# Mutating a nanobody against bacterial oxidative damage protection protein

Target, bacterial oxidative damage protection protein: MATLKCSRCGQEREAVTNVAFYTGDVKDKLMANACQVCWDEWIKMQIMIINEYRLNLMDPKTDEFLNKQVLAFFNLDGGAKQASVDYVPPEGAE

Starting nanobody, numbered sequentially: QVQLQESGGGLVQTGGSLRLSCKASGRTRWIYWNAWSRQAPGKQREFVASINNLDGKTYYSGSVKGRFTVSRDNAKETVYLQMNDLKPEDSAVYYCAADFNYGGGGGSEDYDYWGRGTQVTVSS

All structures and binding outcomes here are computed predictions, and none comes from an experiment.

## Step 1: L54S and F100R

L54S in CDR2 and F100R in CDR3 give a better predicted binder, which becomes the incumbent. Ser54 keeps the leucine's contacts with target Phe21 and Ile43, so a large side chain seems unnecessary there. Arg100 only grazes target Leu57 and Met58, where the phenylalanine packed, while binder Tyr32 gains contact with target Ile47. The loops may settle more favorably, but neither mutation can be credited alone.

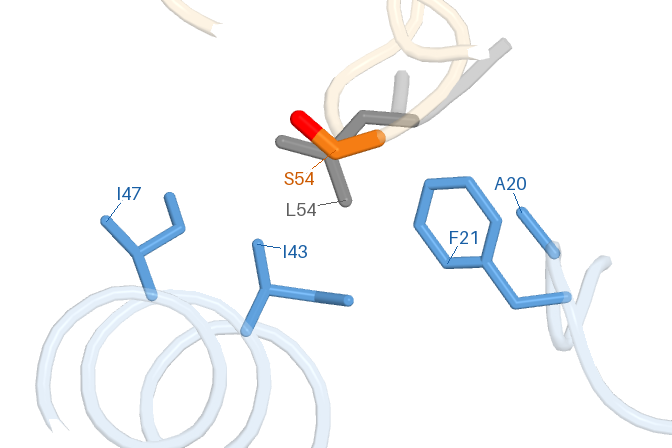
L54S, with the old side chain in gray, the new one in orange, and target Ala20, Phe21, Ile43 and Ile47 in blue. In every panel, a dashed line is a polar contact in that particular model; the text follows the consensus of the predictions, so the two can differ.

## Step 2: R27P and Y102F

R27P in CDR1 with Y102F in CDR3 is a large predicted loss, so the incumbent stays. The variant cannot be placed reliably on the target. In the incumbent, Arg27 forms a salt bridge with target Asp63 and hydrogen bonds to the backbone of target Leu57 and Met58, none of which proline can reproduce. That looks more disruptive than removing the hydroxyl of Tyr102, which rests on target Ile47, although the effects are not separated.

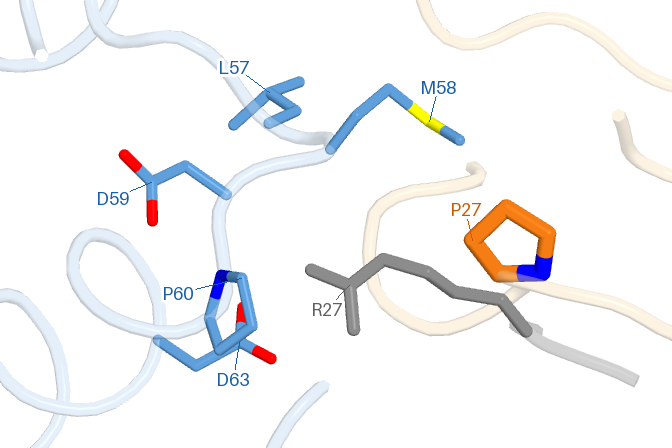
R27P beside target Leu57, Met58 and Asp63.

## Step 3: I31N and S54T

Combining I31N in CDR1 with S54T is predicted to be strongly deleterious, and both are dropped. Binder Ile31 only brushes target Phe21, while Ser54 sits against target Phe21 and Ile43. A polar residue at 31 or a branched one at 54 might disturb the loops, but the variant has no dependable model, and these modest contacts do not explain so large a loss.

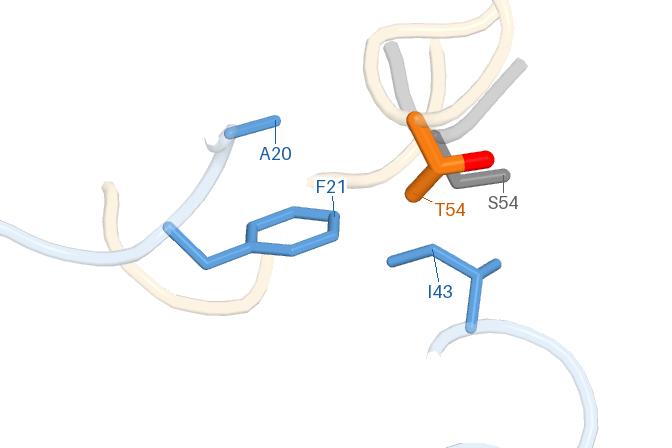
S54T laid onto the incumbent's pose, near target Ala20, Phe21 and Ile43.

## Step 4: I31L, Y32L, N53K and Y102D

With I31L, Y32L, N53K and Y102D, the nanobody is a far poorer predicted binder, and the set is discarded. No trustworthy complex emerges. The incumbent's Tyr32 lies against target Phe21 and Ile47 and hydrogen bonds to Gln46, and its Tyr102 also covers target Ile47. Removing both rings and adding charges near this hydrophobic surface is a plausible cause. Binder Ile31 and Asn53 have only glancing contacts to lose.

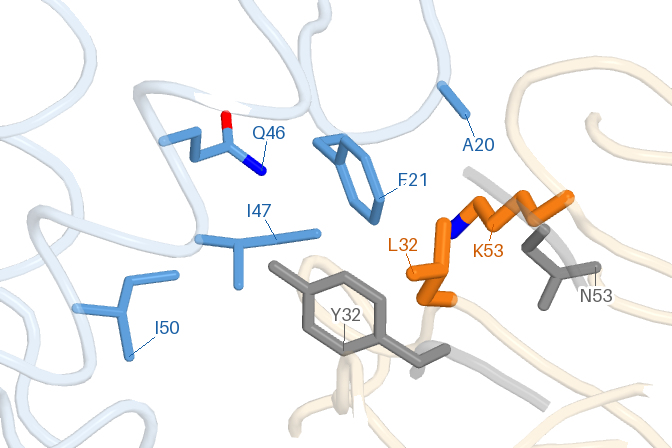
Y32L and N53K with target Ala20, Phe21, Gln46, Ile47 and Ile50.

## Step 5: Y32Q and R100V

Y32Q plus R100V brings a large predicted loss, leaving the incumbent in place. The binding geometry becomes uncertain. Glutamine could in principle still hydrogen bond to target Gln46, but it lacks the broad ring that Tyr32 offers target Phe21 and Ile47. Since binder Arg100 only skims target Leu57 and Met58, position 32 is the likelier cause.

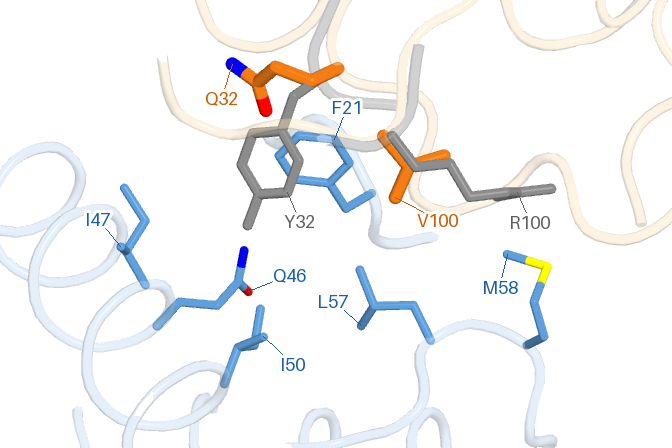
Y32Q and R100V among target Phe21, Gln46, Ile47, Leu57 and Met58.

## Step 6: R27N, R29K, N53L and Y102V

R27N, R29K, N53L and Y102V are together predicted to be highly deleterious and are not kept. With no credible pose for the variant, the clues lie in what is removed. Binder Arg27 pairs with target Asp63, while Arg29 hydrogen bonds to target Asn67 and the Phe21 backbone. Asparagine is short and uncharged, and lysine lacks the forked head that lets arginine bridge separate partners. Valine at 102 also has less reach toward target Ile47.

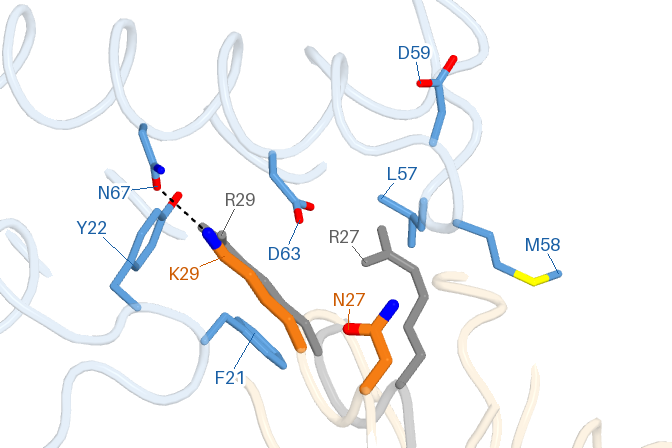
R29K and R27N near target Phe21, Met58, Asp63 and Asn67.

## Step 7: I31L and Y32F

I31L and Y32F yield a predicted gain, and both are carried forward. Binder Phe32 gives up the tyrosine's hydrogen bond to target Gln46 and its contact with Ile47, keeps Phe21, and reaches Ile50 and Leu57. Without the hydroxyl, the ring may fit better among these nonpolar side chains. Leu31 remains at the fringe of target Phe21, though it could contribute indirectly.

Elsewhere, binder Tyr102 gains packing and a hydrogen bond with target Asn51, and binder Asn53 takes over from Ser54 against target Phe21.

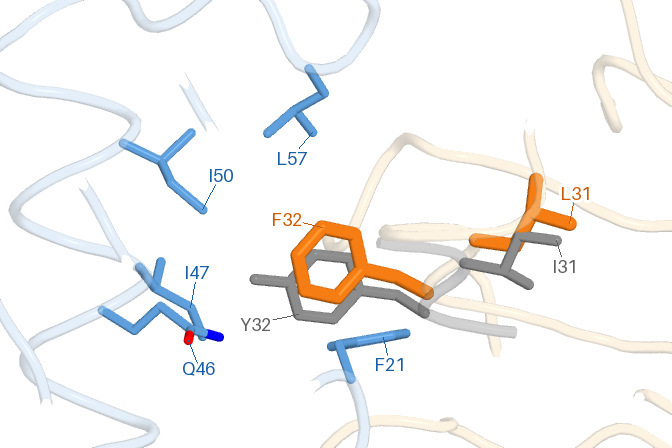
Y32F and I31L with target Phe21, Gln46, Ile47, Ile50 and Leu57.

## Step 8: W30F, N53Y, D55W and Y102S

Introducing W30F, N53Y, D55W and Y102S makes a much poorer predicted binder, so the incumbent stands. Binder Trp30 nestles among target Phe21, Tyr22, Gln46, Leu57 and Leu66 and hydrogen bonds to Asp63. Phenylalanine is smaller and has no side-chain donor, while serine at 102 probably cannot span target Ile47 and Asn51. The new rings at 53 and 55 might also crowd CDR2, but the variant's placement is too uncertain to tell.

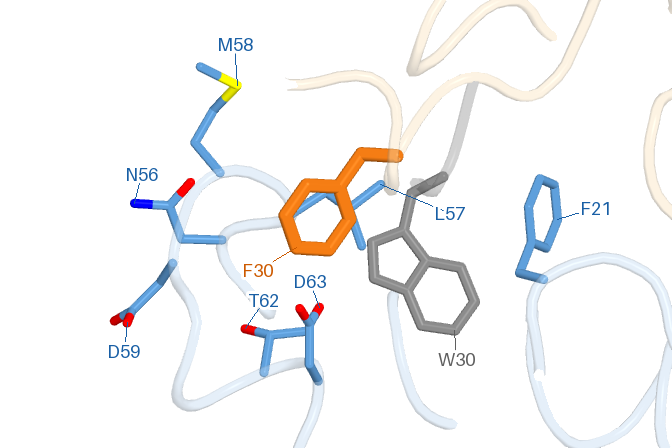
W30F superimposed on the incumbent's pose, with target Phe21, Leu57, Met58 and Asp63.

## Step 9: F32Y and N53F

F32Y paired with N53F is a large predicted loss and is set aside. No convincing binding mode is found. Tyrosine returns a hydroxyl to the ring that now meets target Ile50 and Leu57. Earlier designs dock with Tyr32, however, so suspicion also falls on Phe53, whose rigid ring may fit badly where Asn53 touches target Phe21.

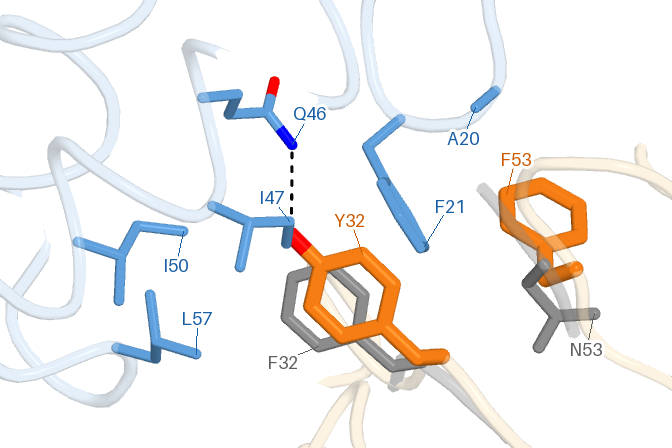
F32Y and N53F beside target Ala20, Phe21, Ile50 and Leu57.

## Step 10: R27M, R29P, D55W and Y102N

R27M, R29P, D55W and Y102N are predicted to be severely deleterious as a group, and none is retained. The complex is not modelled with confidence. Methionine and proline cannot supply the arginines' polar links to target Asp63, Asn67 and the nearby backbone, and Asn102 offers little surface to target Ile47. Binder Asp55 has no stable target contact, so the tryptophan's role is unclear.

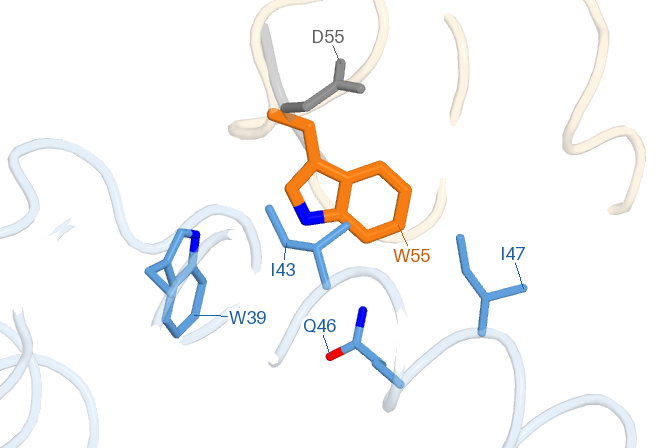
D55W placed on the incumbent's pose, near target Trp39, Ile43, Gln46 and Ile47.

## Step 11: L31P and R100Y

The L31P and R100Y variant is a far poorer predicted binder, and the incumbent is unchanged. Binder Leu31 hardly meets target Phe21, but proline could distort the backbone between Trp30 and Phe32 in CDR1. Arg100 by now lies against target Leu57 and Met58. The starting design accommodates a ring at 100, which points toward the proline, though there is no reliable structure to check.

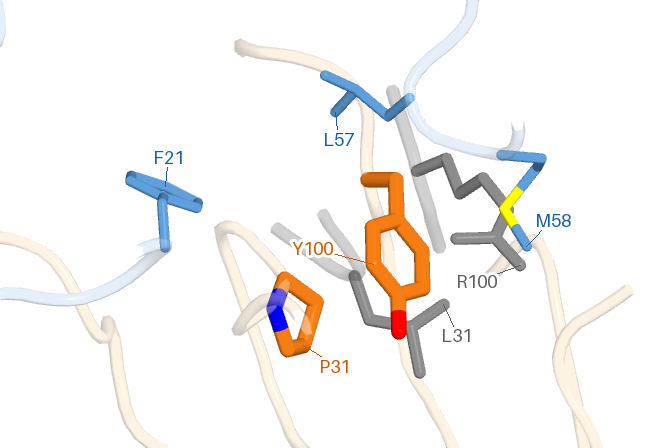
R100Y and L31P with target Phe21, Leu57 and Met58.

## Step 12: N53M and G104L

N53M in CDR2 with G104L in CDR3 is predicted to be beneficial, giving a new incumbent. Met53 contacts target Phe21 as the asparagine did, and its flexible, nonpolar chain may suit the ring better. Position 104 has no lasting target contact before or after, while binder framework residue Arg72 picks up target Asn18. Met53 offers the more direct explanation, but it is not tested alone.

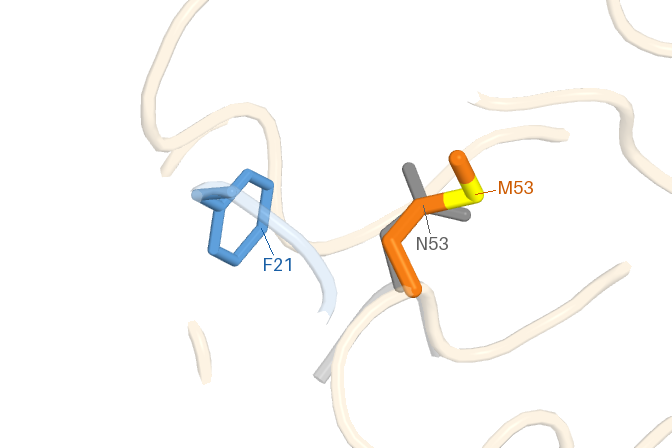
N53M next to target Phe21.

## Step 13: R29H and R100G

R29H and R100G produce a large predicted loss and are rejected. The variant's orientation on the target is unresolved. Histidine is probably too short to link target Asn67 and the Phe21 backbone as Arg29 does. Glycine at 100 removes the side chain resting on target Leu57 and Met58 and may loosen CDR3.

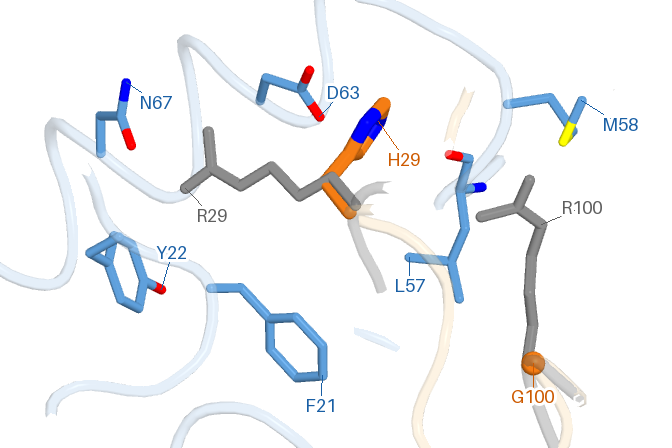
R29H and R100G overlaid on the incumbent's pose, with target Phe21, Leu57, Met58, Asp63 and Asn67.

## Step 14: W30L, F32L, S54M and Y113W

Together, W30L, F32L, S54M and Y113W make a much poorer predicted binder, so the incumbent holds. No pose is well supported. The leucines replace both CDR1 rings around target Phe21 and remove the tryptophan's donor for target Asp63, which probably accounts for much of the loss. Extra bulk at binder 54, beside target Ile43, or at 113, on the edge of target Met58, may add to it.

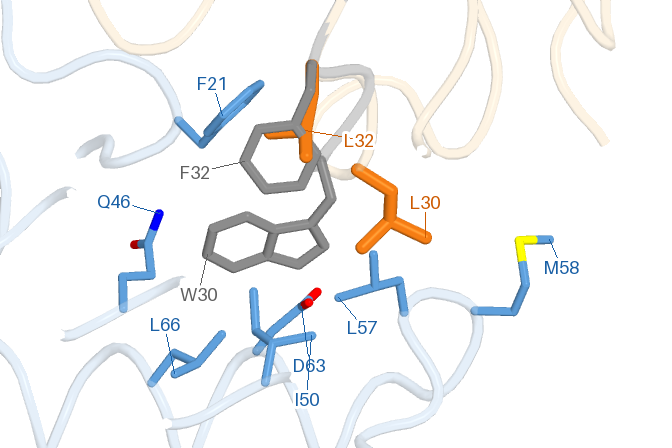
W30L and F32L mapped onto the incumbent's pose, among target Phe21, Ile50, Leu57, Asp63 and Leu66.

## Step 15: G103D, G105S, G106P and G107Y

The CDR3 mutations G103D, G105S, G106P and G107Y give a predicted gain, and all join the incumbent. None of these positions touches the target steadily before or after, so direct contacts do not explain the result. Replacing glycines may restrict the loop and help position binder Arg100 and Tyr102. Meanwhile, binder Phe32 regains a contact with target Leu57 that had lapsed, and Arg72 leaves target Asn18.

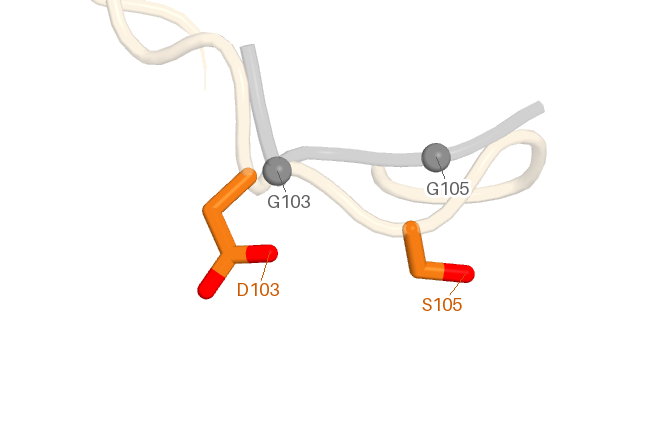
G103D and G105S, with no target residue close enough to be drawn.

## Step 16: L31I, F32Y, M53N and S54L

L31I, F32Y, M53N and S54L, all returns to starting residues, amount to a large predicted loss and are not adopted. Binder Tyr32 recovers its hydrogen bond to target Gln46 but loses Ile50 and Leu57. Asn53 leaves target Phe21 and merely brushes Ala20. Leu54 adds contact with target Phe21, Ile31 stays peripheral, and binder Asn74 loses a hydrogen bond to target Asn18. This suggests that nonpolar packing at 32 and 53 is worth more than the recovered contacts.

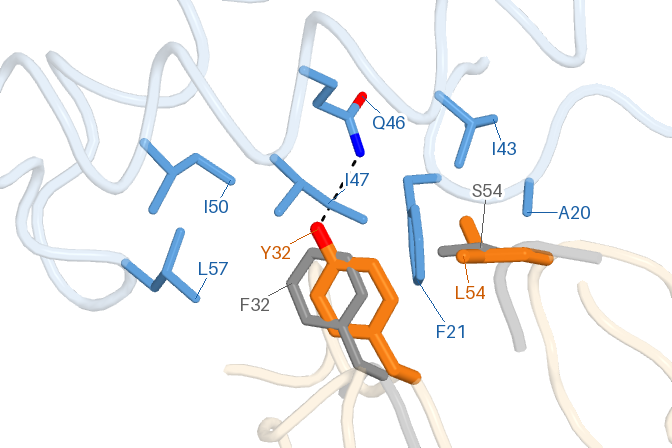
F32Y and S54L with target Phe21, Ile43, Gln46, Ile50 and Leu57.

## The best design and what the target wants

The step 15 design is the best overall, carrying I31L, Y32F, N53M, L54S, F100R, G103D, G104L, G105S, G106P and G107Y. It is a far better predicted binder than the start, with an interface modelled at moderate confidence.

Final sequence: QVQLQESGGGLVQTGGSLRLSCKASGRTRWLFWNAWSRQAPGKQREFVASINMSDGKTYYSGSVKGRFTVSRDNAKETVYLQMNDLKPEDSAVYYCAADRNYDLSPYSEDYDYWGRGTQVTVSS

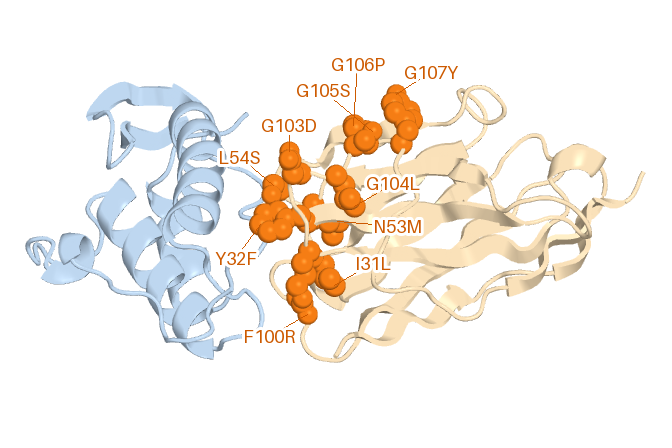
The final complex, with the target in pale blue, the binder in pale orange, and side chains that differ from the start as orange spheres.

The predictions favor an interface centered on CDR1, although each preference is inferred from mutations made in groups. Binder Arg27 and Arg29 provide long, charged side chains for target Asp63, Asn67 and exposed backbone. Trp30 combines broad packing with a hydrogen bond to target Asp63, and Phe32 sets a nonpolar ring against target Phe21, Ile50 and Leu57.

Around that core, they favor a flexible, nonpolar Met53 on target Phe21, a small Ser54 by target Ile43, a long Arg100 over target Leu57 and Met58, and Tyr102 spanning target Ile47 and Asn51, followed by a less glycine-rich CDR3. They disfavor combinations that replace either CDR1 arginine, shrink Trp30, remove the rings at 32 or 102, put an aromatic residue at 53, or introduce proline into CDR1.